Interviewer: What chemical problem does this site on a Staphylococcus ABC transporter ATP-binding protein pose?

Designer: A binder must pair with exposed strand backbones, cover hydrophobic side chains and accommodate the charges around them. All structures and outcomes here are computed, with no experimental check.

Interviewer: The target sequence is: MQQNPLYNDLTGRENLTFFARIYMRDKEDIKKRVNLCSSMVQLDNDLDKKVEMYSGGMKRRLSLAISFLQNPNILILDEPTVGIDPKLRQTIWKDLTKAKAEDKCIIVTTHVLDEATRCDKLVLMNQGKILATGTPDEVKKQYHTDTIEGVFLNMEG

The starting minibinder, our first reference, is: GKGPRLLAVFTSKGYLPLNIWKELIPVISKKYGISKSELLKAVFPLFKSDKEAIAENKEFLKELKKEDPELYKELKEAYKDAIDKIEKEQ

This is the structural model for those sequences.
């Protein structure tokens, strides 16, 4: 799963720049990518603070921004919105939906069931078992519900 | 955390190359306690084949049969007609 270590004695900008240099060489491209990714997670105004001064939520947002830096064709994210406020979570999910238009494949594990329903394919899992697979519409139709959360509730006896 | 989890896929393609599932299956299986067989059987039919996907699926099945013949056997038992069709494709 995608969880990058943070360098607490470096600033948020220094962390982002360090990881961006793994994948990019042009200084202006790096600067643009760092600004884009920090803006996506609303860290723009805190980039020049050391990460040791970040809250847990800010550290999670920085980790997510690092995952976006490489702009990969295939990205695997594990619970990418944990510890992020509900409004920013909606923005992140909308951005993931937009990224598929760029011929990318993004695979996300999440407990935020209804916010993830805009995906193209899903696997619903619980307690070591697979409960449903398919498109969101197929699974919702199969279980006679308008929400993915309702799928889980309607199969609970 | 306990409770339901979602594996969500966002893609503009009508398929996902099965070699990506080869990398993903062990990680998800370990993290969520779902057997590799159960998980592979769940994800295998999610993506419709076009001509390019058939070639990748054929190569994946060949590689799986070689490297993990028991998992290949379980997958083939679950989807015999589809796998026979893929393996026969010229």
């Amino acid at each position: 799963m995608q969880q990058n270590p943070l360098y607490n004695d470096l600033t948020g900008r220094e962390n982002l720049t360090f990881f961006a240099r793994i994948y990019m060489r042009d200084k202006e491209d790096i600067k643009k990518r760092v600004n884009l990714c920090s803006s996506m997670v609303q860290l723009d105004n805190d980039l020049d603070k050391k990460v040791e001064m970040y809250s847990g939520g800010m550290k999670r947002r920085l980790s997510l921004a690092i995952s976006f830096l490489q702009n990969p064709n295939i990205l695997i994210l594990d619970e990418p919105t944990v510890g992020i406020d509900p409004k920013l979570r909606q923005t992140i999910w909308k951005d993931l939906t937009k990224a598929k238009a760029e011929d990318k494949c993004i695979i996300v594990t999440t407990h935020v069931l209804d916010e993830a329903t805009r995906c193209d394919k899903l696997v619903l899992m619980n307690q070591g078992k697979i409960l449903a697979t398919g498109t969101p519409d197929e699974v919702k139709k199969q279980y006679h519900t308008d929400t993915i959360e309702g799928v889980f509730l309607n199969m609970e006896g | 955390g306990k409770g339901p989890r979602l594996l969500a896929v966002f893609t503009s393609k009508g398929y996902l190359p099965l070699n990506i599932w080869k990398e993903l299956i062990p990680v998800i299986s370990k993290k969520y306690g779902i057997s590799k067989s159960e998980l592979l059987k769940a994800v295998f039919p999610l993506f419709k084949s076009d001509k390019e996907a058939i070639a990748e699926n054929k190569e994946f099945l060949k590689e799986l049969k070689k490297e993990d013949p028991e998992l290949y056997k379980e997958l083939k038992e679950a989807y015999k007609d589809a796998i026979d069709k893929i393996e026969k494709e010229q």

Does L7→Y + I28→A make it a worse binder?

Designer: Yes, much worse in the prediction. The binder's strand residue L7 touches the target's I107 and V123, while I28, in its first helix, meets target M1. The variant has no reliable placement, perhaps because tyrosine crowds the strand.

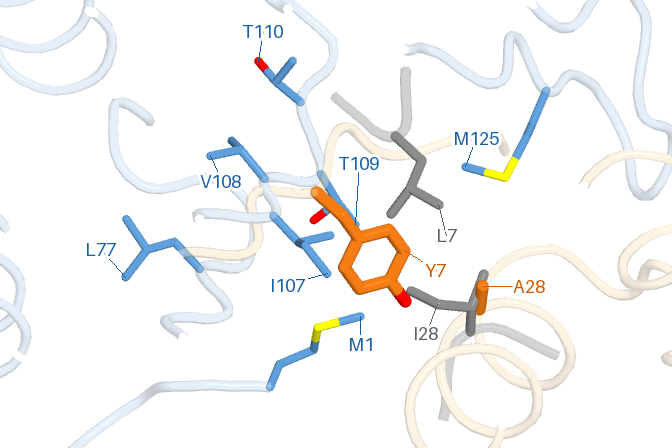
L7→Y + I28→A overlaid on the reference pose near target M1 and I107, with old side chains gray, new ones orange and target residues blue. Dashes in these pictures mark polar contacts in a single prediction; some don't hold up in repeat predictions, and the text doesn't count them.

Interviewer: Does P4→E + L46→Q reduce the hold?

Designer: Yes, the predicted hold is reduced, and the pose becomes uncertain. Loop residue P4 lies against target L113 and F152, and L46, in the second helix, against target K121. Polar replacements probably cover these surfaces poorly.

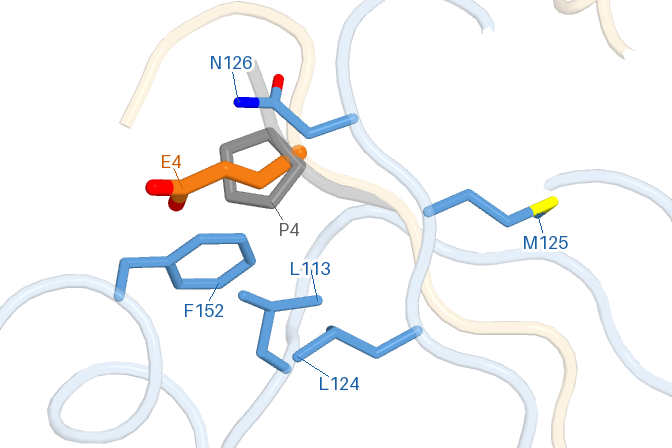
P4→E near target L113, N126 and F152.

Interviewer: Is binding impaired by G3→Y + Y32→I?

Designer: Yes, severely in the model, with no dependable pose. Loop residue G3 grazes target N126, and helical Y32 rests on target M125. Lost flexibility or lost aromatic packing could be responsible.

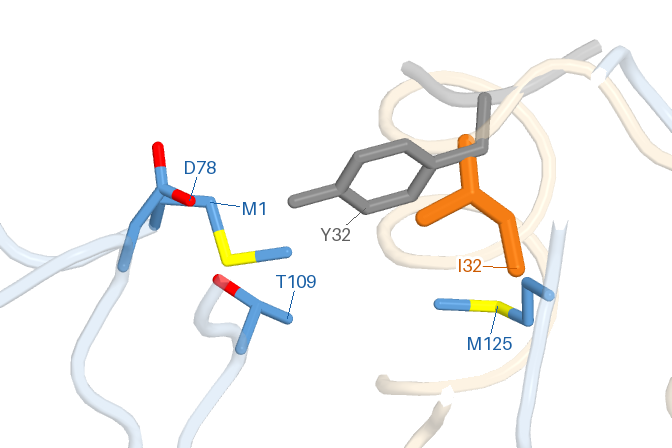
Y32→I overlaid on the reference pose near target T109 and M125.

Interviewer: Does L7→V + V9→E weaken the interaction?

Designer: Yes, it is predicted to weaken greatly, leaving the placement unresolved. Both strand residues touch target I107. Valine shortens the reach, and glutamate may bring an unwelcome charge to this hydrophobic surface.

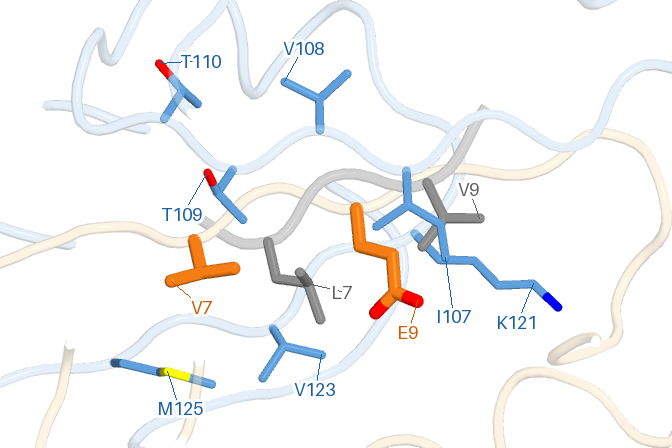
L7→V + V9→E near target I107, K121 and V123.

Interviewer: Which direction does binding move with F10→N + G33→T?

Designer: Sharply downward in the prediction, with no trustworthy pose. Strand residue F10 sits against target W93, V108 and C119, which asparagine probably covers poorly. Loop residue G33 only brushes target G128, but its flexibility could matter.

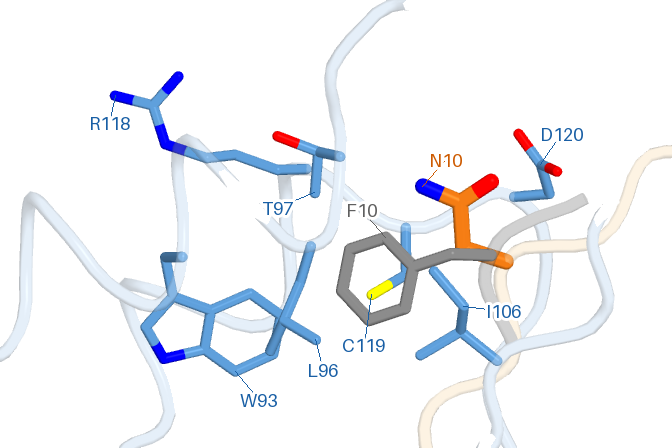
F10→N near target W93, I106 and C119.

Interviewer: Does L6→I + K31→N outperform the reference?

Designer: No, it is predicted to underperform. On the strand, isoleucine keeps the backbone hydrogen bond to target T110 but loses packing against T110 and L122. Helix position 31 also loses its salt bridge to target D78.

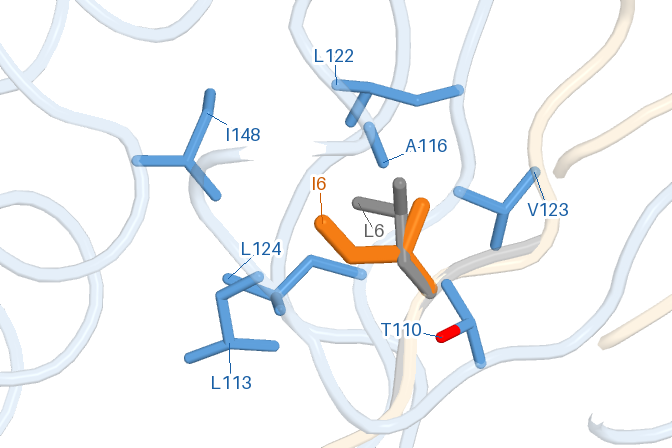
L6→I near target T110, L113 and L122.

Interviewer: Is the binder worse after R5→E + E38→Y?

Designer: Yes, predicted binding is worse and the pose unclear. Strand residue R5 forms a salt bridge with target E79, so glutamate probably introduces repulsion. E38, in the second helix, only skims the target around K129.

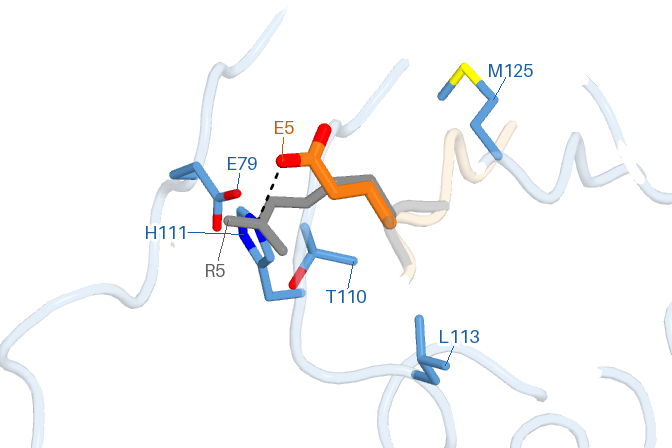
R5→E near target E79 and H111.

Interviewer: Does T11→A + Y32→F loosen the grip?

Designer: Yes, the modelled grip loosens, without a settled pose. Loop residue T11 touches target C105 and bonds to D120 through its own backbone. Alanine could keep that bond, and phenylalanine could still cover target M125, so these contacts don't readily explain the result.

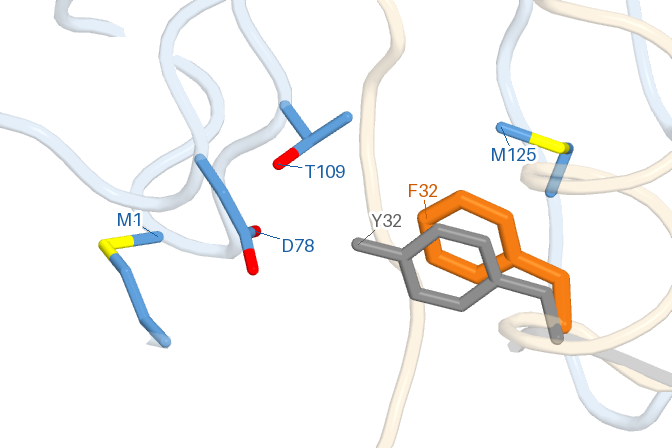
Y32→F near target D78, T109 and M125.

Interviewer: Is binding impaired by A8→M + F10→L + L24→F?

Designer: Not at all; predicted binding is enhanced, and this becomes the reference. On the strand, methionine reaches beyond target C119 to W93, E115 and R118. L10 keeps W93 and adds packing on I106, giving up V108 and R118. Helical F24 retains target I76 and I107. Positions 8 and 10 may share the space better, though no edit is isolated.

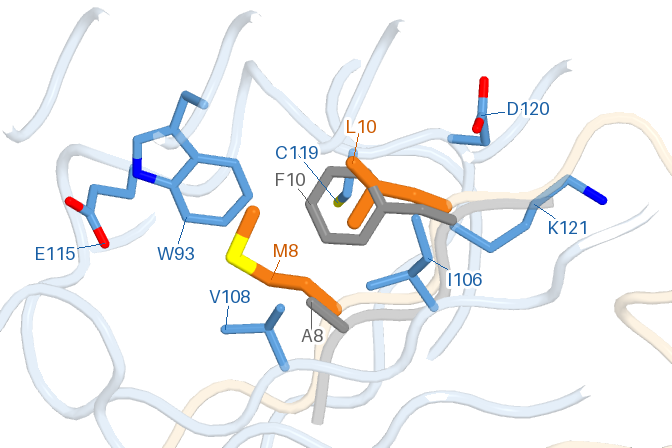
A8→M + F10→L near target W93, E115 and C119.

Interviewer: Does V9→Y + I28→T weaken the interaction?

Designer: Yes, it weakens in the model. Tyrosine preserves the strand's backbone bonds to target D120 and K121, but position 28 loses its faint touch on target T109. Binder L7 and K31 lose packing on target M125 and D78 respectively, suggesting a small shift.

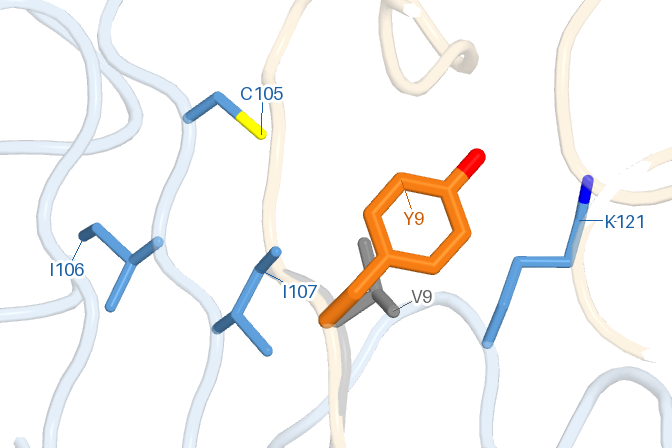
V9→Y near target I107 and K121.

Interviewer: Which way does binding go with V9→I + N19→E?

Designer: Upward in the prediction, giving a new reference. Isoleucine keeps valine's contacts with target D120 and K121. Position 19, in the first helix, now rests against target I74 where it previously grazed it, and binder P4 regains target N126. The added packing may help.

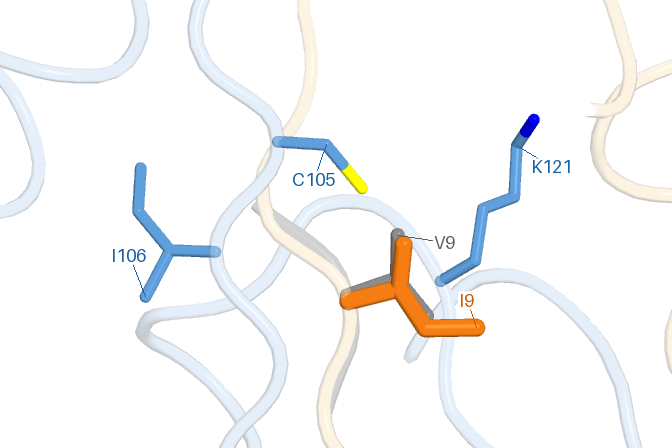
V9→I near target C105, I106 and K121.

Interviewer: Does K2→S + I20→A outperform the reference?

Designer: Yes, it is predicted to, and it is carried forward. Loop position 2 loses its light touch on target N126 and Q127. Helix position 20 trades target C105 and I107 for I74. Alanine might let the helix settle differently, but the contacts offer no clear explanation.

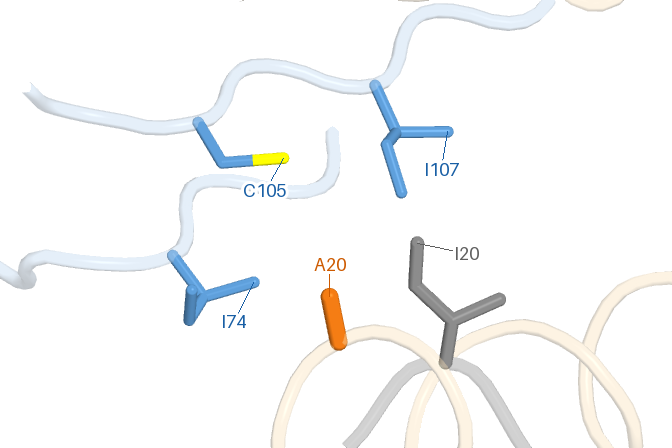
I20→A near target I74, C105 and I107.

Interviewer: Does S12→N + I34→T + L46→G make a worse binder?

Designer: Yes, far worse by prediction. Loop position 12 swaps a hydrogen bond to target D103 for one to K100's backbone. Loop position 34 gains a bond to target G128 but leaves M125. Glycine at 46 loses its backbone bond to target K121 and packing on K121 and T133. The new bonds apparently cannot compensate.

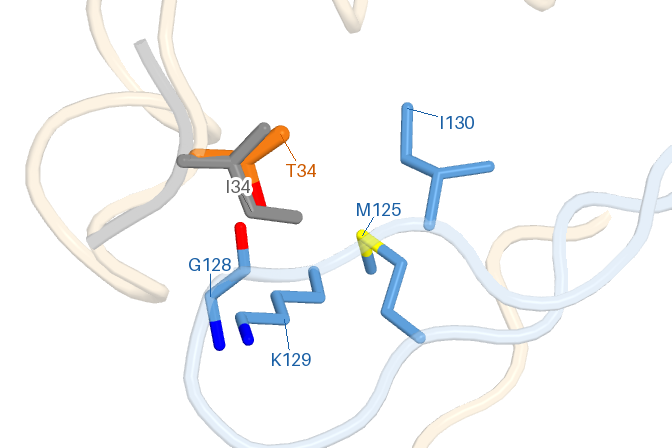
I34→T near target M125, G128 and I130.

Interviewer: Does L6→K + L16→I + V43→E reduce the hold?

Designer: Yes, the computed hold drops steeply, and no convincing pose emerges. L6 nestles among target L113, A116, L122 and L124, where burying a charge is probably costly. Loop residue L16 and helical V43 only brush target C105 and V123, respectively.

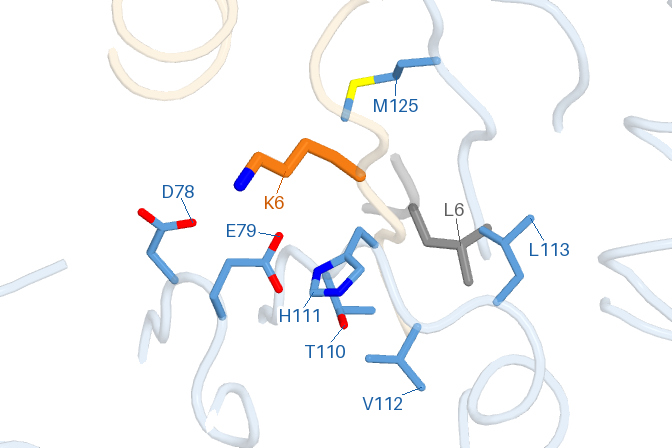
L6→K overlaid on the reference pose near target T110 and L113.

Interviewer: Is binding impaired by L6→V + F47→Y?

Designer: Yes, impaired in the model. Valine keeps the backbone bond but loses packing on target T110, L113 and L124, while loop position 47 leaves target K121. Like isoleucine, valine branches near the backbone and seems to fill this pocket less well than leucine.

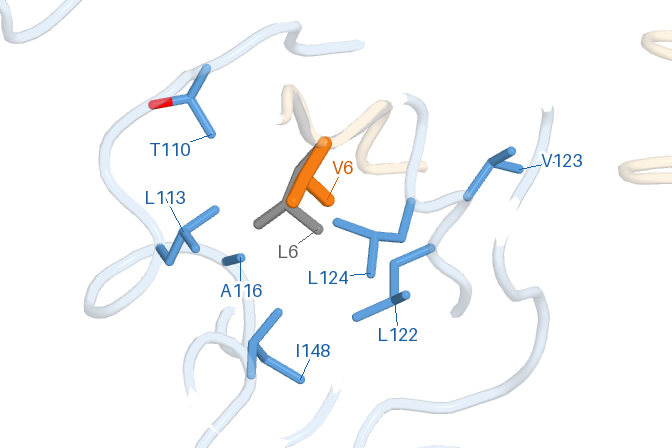
L6→V near target L113, A116 and L124.

Interviewer: Does L7→I + P45→D weaken the interaction?

Designer: No, the predicted interaction is essentially unaffected, so the reference stays. Isoleucine keeps target V123 and M125 but loses I107. D45, in the second helix, just reaches target T133. A salt bridge from binder K13 to target D103 may offset the loss.

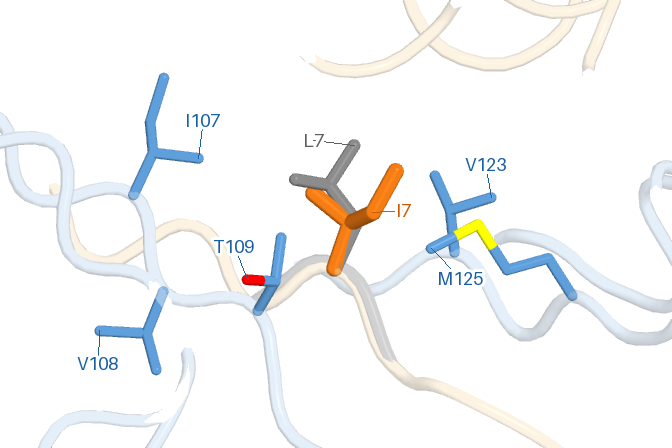
L7→I near target I107, V123 and M125.

Interviewer: Which design is best overall?

Designer: The one carrying K2→S + A8→M + V9→I + F10→L + N19→E + I20→A + L24→F. It is predicted to bind far better than the start, with a confidently modelled interface.

Its sequence is: GSGPRLLMILTSKGYLPLEAWKEFIPVISKKYGISKSELLKAVFPLFKSDKEAIAENKEFLKELKKEDPELYKELKEAYKDAIDKIEKEQ

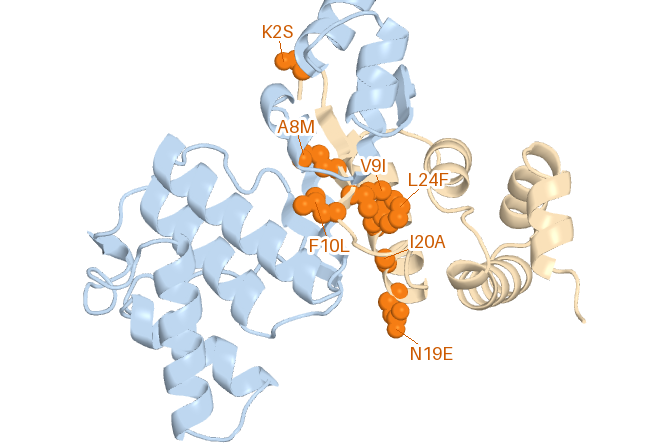
The final complex, with the target pale blue, the binder pale orange and side chains that differ from the start as orange spheres.

Interviewer: What does this target want from a binder?

Designer: The predictions favor a strand at binder positions 5 to 10, hydrogen-bonded to target backbone on both edges. Its preferred side chains are arginine at 5 facing target E79, leucine in the pocket at 6, leucine or isoleucine at 7 and isoleucine at 9. Methionine at 8 and leucine at 10 together cover target W93 and C119.

Around that strand, they favor alanine at 20 near target I74, K31 opposite target D78, and Y32, which hydrogen-bonds to target T109 in the final model. Hydrophobic residues at 4, 24, 34 and 46 complete the cover.

Most edits come in groups, so individual causes remain inferences. Still, the predictions argue against charged or small polar residues at hydrophobic strand positions, tyrosine at 7 or 9, a charge reversal at 5, and trading packing for extra hydrogen bonds.